# Editing a minibinder against an Immunity protein 30 domain-containing protein

The target was an Immunity protein 30 domain-containing protein from Bacillales. All structures and binding outcomes here came from a predictive model, not from laboratory measurement.

Target sequence: MEEWDYNELREYVCEVFTDSVDDGLNSLQAGGRCLYEFANVIEEGETERSVFYLSLLELQLKNGMISSRVYDVAKNIIDNFAVEQYASELNSEEILDLMELVNLLKNNILKIEACIIGE

Starting design: SVIEELKKRMASSDFDEFMSLKEQLAAAEAEAEANGESPETRYLIKWLRRQIFRLKFEYRKVFRAVSQ

Here is the predicted structure of the unmutated complex.
């Protein structure tokens, strides 16, 4: 069955990031490649923007180096997160997955802030 | 059918491209399963999946509507 799932967006952000690191880029450079590749996606709407930046923050955290630009955008999304904002575009499973990601990032905020690298 | 609805709602050139990409991906995956994955086949599979993703994202509202 062909269908669209917003977790596919998370998967493709991860693929671009991981391929970039495998090509020899560091986390900041890989994040830059993701920002370039997904530029049109980010501008499609609030849901797409949120899924992208939260996913990228998670990837940079796992890599150990976080861009201050990615952090600033993702932190704002986390701080203002409300399920109602996404309910018109996400199904129940997608909302739960997004909440889990937000909670994971919140629970690791001190580690995230320790990994921020200035531009 | 899902395919018939996609054909109605997508631009005809995009629908043709989607079906062609799906066919090429299936063939590449079958080749890899039967004969082992070469670096060339791995690259082709990744490229095909990326093109399919870009097209599905463009039509994401259509794909969600027809999958109900």
């Amino acid at each position: 069955m062909e269908e669209w799932d917003y977790n596919e967006l998370r998967e493709y952000v991860c693929e671009v990031f991981t391929d970039s690191v495998d090509d020899g880029l560091n986390s900041l450079q890989a994040g830059g490649r993701c920002l370039y590749e997904f530029a049109n996606v980010i501008e499609e709407g609030e849901t797409e923007r949120s899924v992208f930046y939260l996913s990228l923050l998670e990837l940079q955290l796992k890599n150990g180096m976080i861009s201050s630009r990615v952090y600033d955008v993702a932190k704002n999304i986390i701080d203002n997160f409300a399920v109602e904002q996404y309910a018109s575009e996400l199904n129940s499973e997608e909302i739960l997955d997004l909440m889990e990601l937000v909670n994971l990032l919140k629970n690791n905020i001190l580690k995230i802030e320790a990994c921020i690298i200035g531009e | 059918s899902v395919i018939e609805e996609l054909k109605k709602r997508m631009a005809s050139s995009d629908f043709d491209e989607f079906m062609s990409l799906k066919e090429q991906l299936a063939a590449a995956e079958a080749e890899a399963e039967a004969n082992g994955e070469s670096p060339e086949t791995r690259y082709l599979i990744k490229w095909l999946r990326r093109q399919i993703f870009r097209l599905k994202f463009e039509y994401r509202k259509v794909f969600r509507a027809v999958s109900q």

The 68-residue binder lay with its third helix against an acidic target surface. Binder F53 and F57 covered a hydrophobic patch around target W4, Y12 and V41, while K46, R50, R54, K56, R60 and R64 formed salt bridges with surrounding carboxylates. Binder V2, F18, K22, F63 and S67 met the target's N-terminal loop. This design was the first baseline, the best so far against which each variant was compared.

## Variant 1

P39K with K56I ranked worse. Binder P39 had no lasting contact, but K56 had paired with target E2 and E8 and hydrogen-bonded to the E3 backbone. Isoleucine can do neither, a plausible cost, though the model could not place this variant reliably.

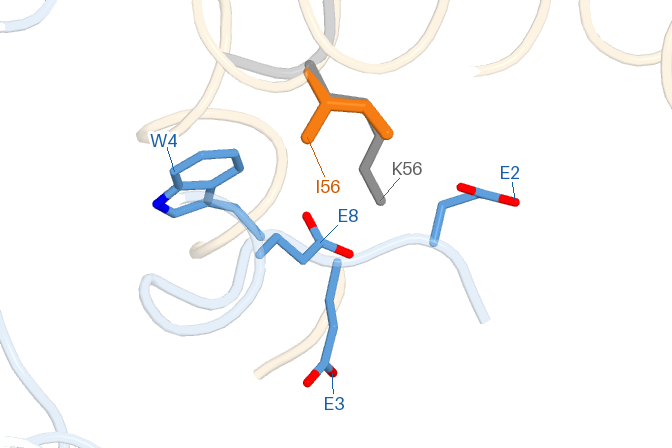
K56I overlaid on the earlier pose near target E2, E3, W4 and E8, with the old side chain gray, the new one orange and target residues blue. The close-ups each come from a single predicted structure, whose polar contacts are dashed; the text goes by what most predictions agree on, which may be fewer bonds.

## Variant 2

F53Y, R60N and R64L were predicted to weaken binding, and left the pose uncertain. The edits put a hydroxyl on the ring lying against target W4, E8, L9 and Y12, and removed salt bridges to target E44, E48 and E94. Either change could have mattered.

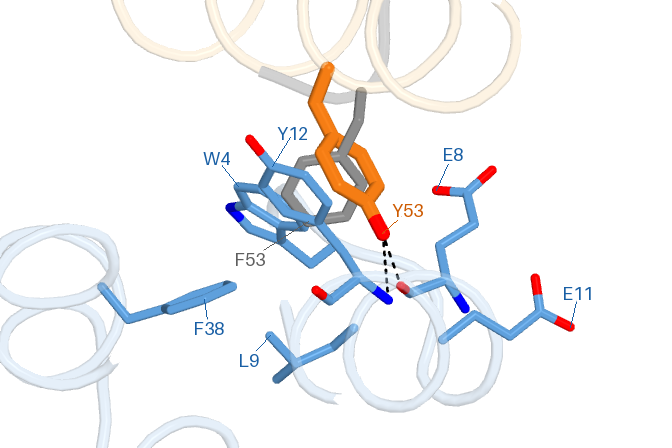
F53Y among target W4, E8, L9, E11, Y12 and F38.

## Variant 3

K46Y, R54K and F57L gave a predicted loss, with no dependable placement. Tyrosine removed the charge facing target D19, lysine shortened the reach toward target E37, and leucine offered target W4 and V41 less surface. Their effects could not be separated.

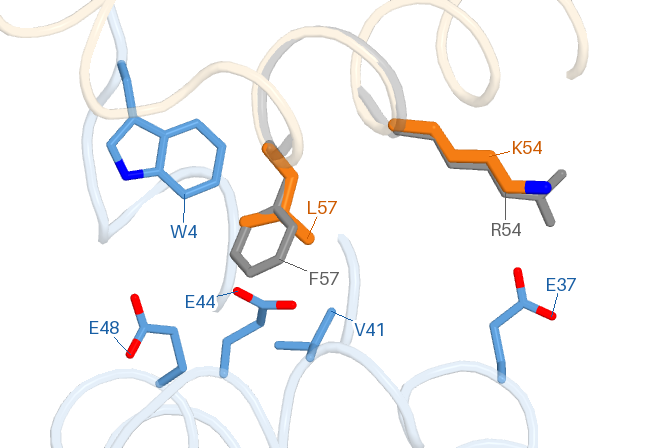
F57L and R54K overlaid on the earlier pose, near target W4, E37, V41, E44 and E48.

## Variant 4

With F63E and R64F, the binder was less likely to bind, by the model, and its position was unresolved. Glutamate may have been repelled by target E2 and E3, where F63 had rested. Phenylalanine could not replace R64's hydrogen bonds to the target backbone at W4 and E89.

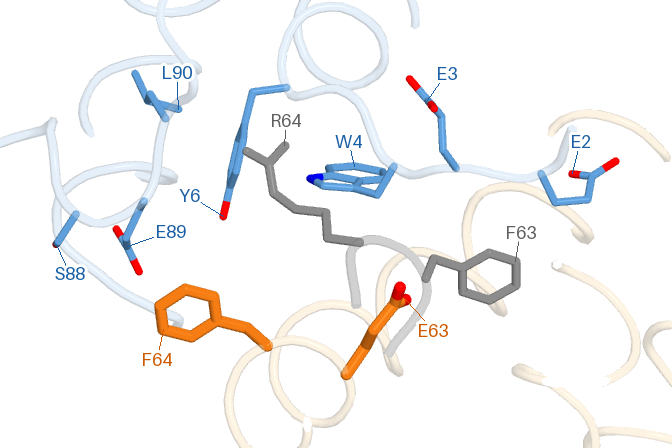
R64F and F63E overlaid on the earlier pose, near target E2, E3, W4, Y6 and E89.

## Variant 5

R49K alone ranked worse and yielded no trustworthy pose. Binder R49 had only grazed target Y12, and lysine kept its charge, so the contacts did not explain the result.

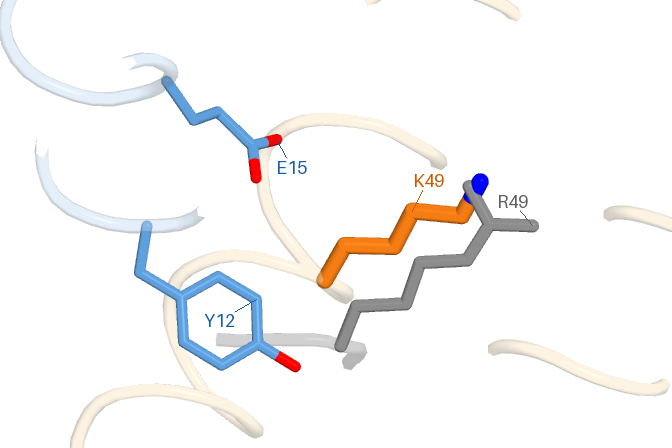
R49K beside target Y12 and E15.

## Variant 6

K46G, F57V and S67N left the ranking about unchanged. Glycine gave up the salt bridge to target D19, valine still touched target W4, E44 and E48 but not V41, and asparagine hydrogen-bonded to the target's M1 backbone. The pose shifted: binder R42 took over D19, while K56 and R64 lost backbone hydrogen bonds to target E3 and W4. Gains and losses may have cancelled, and the baseline stayed.

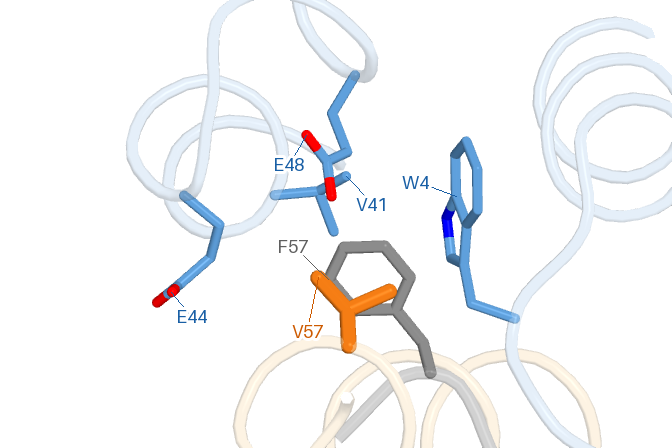
F57V near target W4, V41, E44 and E48.

## Variant 7

R49V and R60Q were predicted to destabilize the complex, which had no clear arrangement. Neutral glutamine could not keep R60's salt bridges to target E44 and E48, although removing binder R49 may also have contributed.

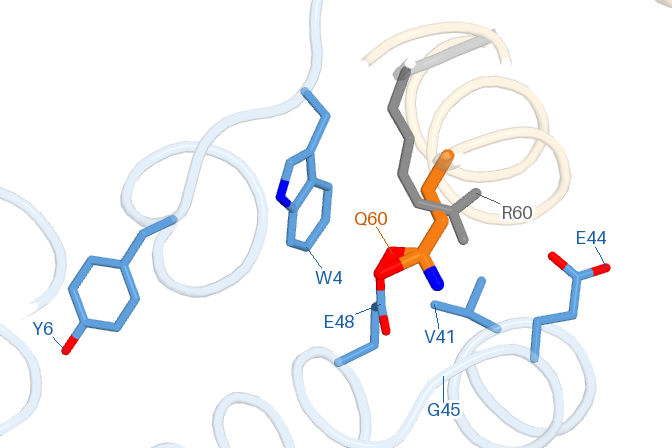
R60Q near target W4, Y6, V41, E44 and E48.

## Variant 8

K56R plus F63R ranked worse, without a reliable pose. Arginine kept the charge facing target E2 and E8 but added bulk, and the second edit removed a ring from target E2 and E3. Extra positive charge evidently did not suffice, even on this acidic surface.

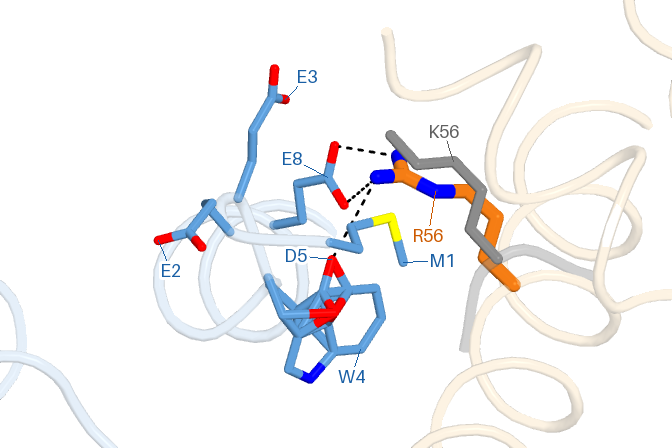
K56R near target E2, E3, W4, D5 and E8.

## Variant 9

For K22Y with F63N, the model predicted weaker binding and could not settle on a placement. The edits removed a salt bridge to target E2 and a ring against E2 and E3, perhaps loosening the hold on that loop.

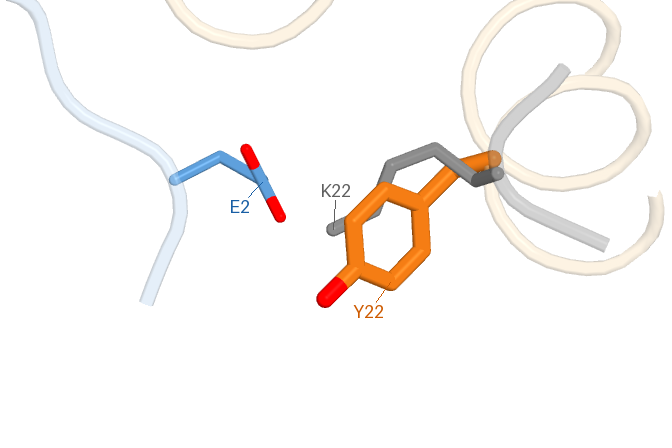
K22Y overlaid on the earlier pose beside target E2.

## Variant 10

R49L, F57Q and R64K produced a predicted loss and a doubtful pose. Glutamine brought a polar group to target W4 and V41, and lysine offered fewer hydrogen-bond donors to the backbone that R64 had held. No single edit could be blamed.

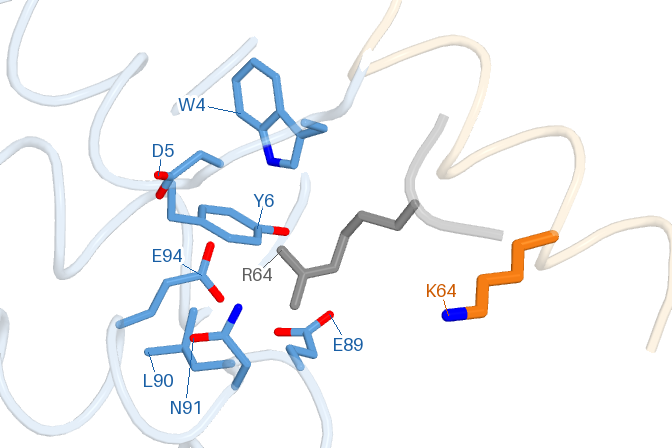
R64K overlaid on the earlier pose, near target W4, Y6, E89 and E94.

## Variant 11

K22L by itself made binding less likely, by the model, and left the binder's position unclear. Binder K22 had both leaned on target E2 and paired with its charge. Leucine can only do the former, suggesting that the salt bridge mattered.

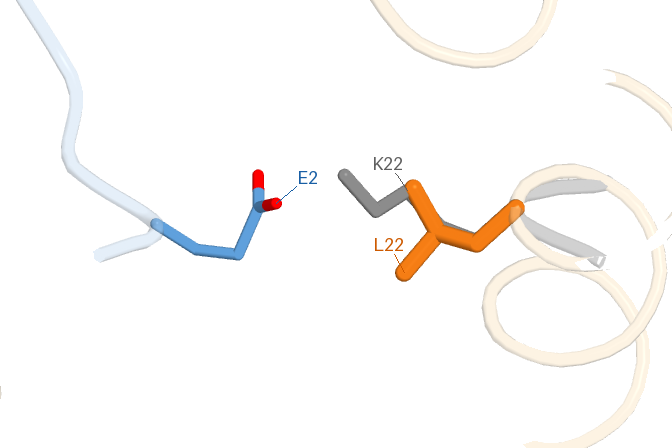
K22L overlaid on the earlier pose beside target E2.

## Variant 12

Y43R, R54F and E58K together ranked far better and became the baseline. Binder position 54 traded its salt bridge to target E37 for a ring against E37, F38 and V41, extending the hydrophobic contact. Binder K46, R49 and R50 also settled against target E15, Y12 and V16, respectively. Neither R43 nor K58 made a lasting contact, though their charge may have suited the acidic target. The credit belonged to the set.

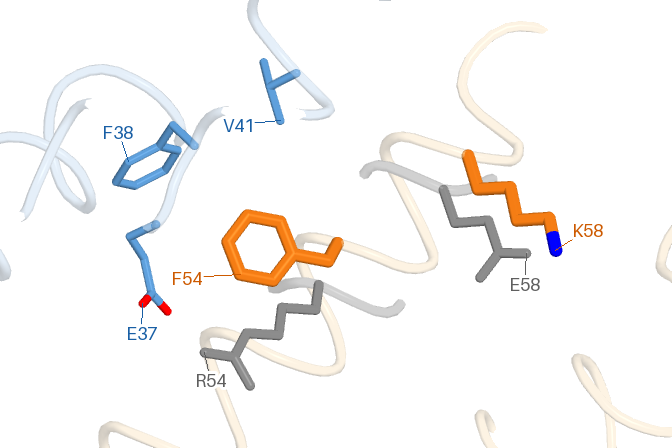
R54F and E58K, shown with target E37, F38 and V41.

## Variant 13

K46L, K56L and R60N were predicted to bind far more weakly than the new baseline, with no credible pose. They removed the charges paired with target D19, E8 and E48, along with hydrogen bonds to the target's E3 and E44 backbone, probably too much polar anchoring to lose together.

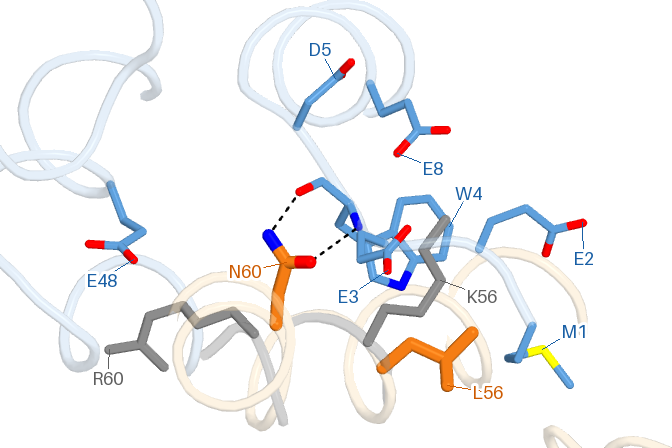
R60N and K56L near target E2, E3, W4, E8 and E48.

## Variant 14

F18W, F53L and F57H brought a large predicted loss and an undetermined pose. Binder F18 had only brushed target E2, whereas F53 and F57 had covered the patch around target W4. Shrinking one ring position and making the other polar seemed the likelier cause.

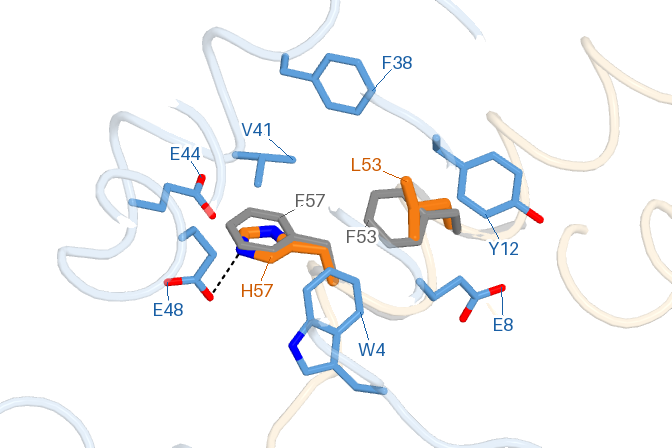
F57H and F53L near target W4, E8, Y12, F38 and V41.

## Variant 15

F54E ranked worse. Glutamate made no lasting contact where phenylalanine had covered target E37, F38 and V41. Binder F53 picked up F38, but R50 lost target E15 and V16. This single edit supported a role for the ring, although repulsion from E37 could also have contributed.

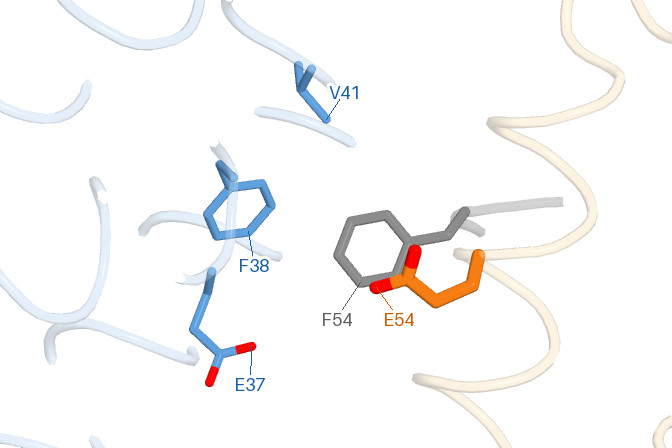
F54E near target E37, F38 and V41.

## Variant 16

K46G was predicted to stabilize the complex and was carried forward. Glycine lost the salt bridge to target D19 and scarcely reached E15, but binder R43 now paired with target D19 and D23. This came despite R60 losing target W4 and E48. Removing the lysine may have made room for R43, which variant 6 had lacked.

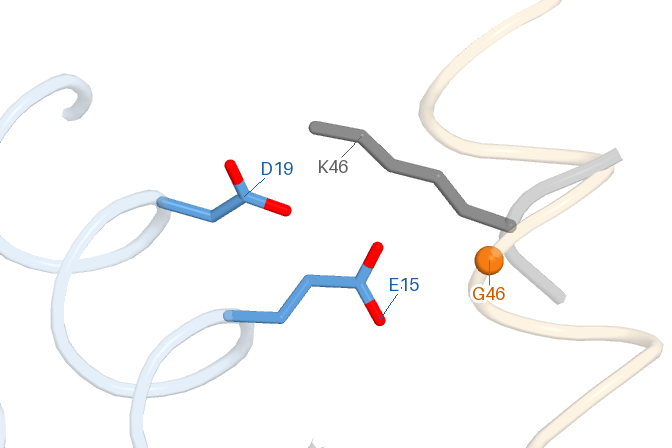
K46G near target E15 and D19.

## Variant 17

I52V with R60K was predicted to bind more tightly and became the baseline. Binder position 52 made no steady contact before or after. R60 had retained only a hydrogen bond to the target's E44 backbone, whereas lysine lay against target W4, hydrogen-bonded to Y6 and paired with E48 and E89. That pointed to lysine's better fit, though the edits were not tested separately.

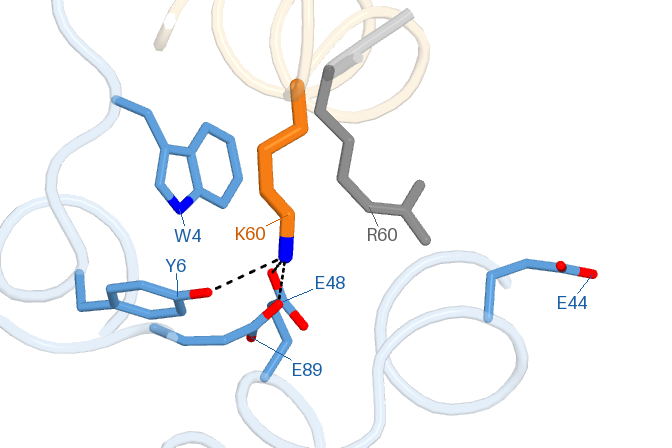
R60K among target W4, Y6, E44, E48 and E89.

## The best design

Variant 17 was the best overall, carrying Y43R, K46G, I52V, R54F, E58K and R60K. It ranked far better than the start, with a confidently predicted interface.

Final design: SVIEELKKRMASSDFDEFMSLKEQLAAAEAEAEANGESPETRRLIGWLRRQVFFLKFKYKKVFRAVSQ

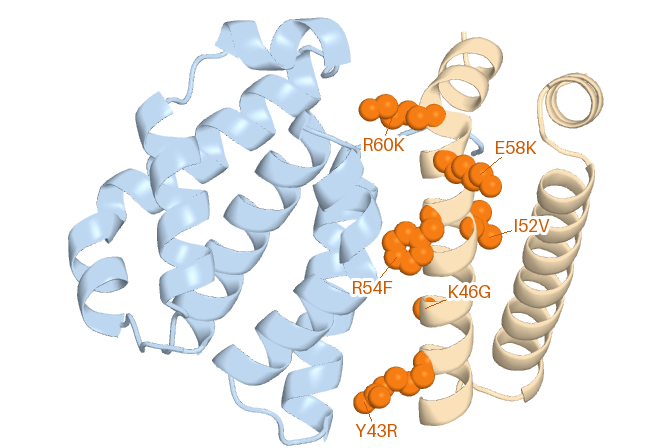
The final complex, with the target pale blue, the binder pale orange and side chains that differ from the start as orange spheres.

## What this target wants

The predictions favored a helix with a hydrophobic center and positively charged flanks. Phenylalanines at binder positions 53, 54 and 57 covered target W4, L9, Y12, F38 and V41, although valine at 57 was tolerated in one combination.

Around them, the model favored basic side chains that reached specific partners: binder K22 to target E2, R43 to D19 and D23, R50 to E15 and E37, K56 to E8, and K60 to E48 and E89. Binder R64 held the target's E89 backbone, F63 rested on E2, and R49, beside Y12, ranked better than lysine. With R43 present, glycine was preferred to lysine at 46.

The predictions argued against glutamate at 54 and leucine at 22. Variants that neutralized 56 or 60, made 57 polar, or replaced F53, F63 or R64 also ranked worse, though always with other edits alongside.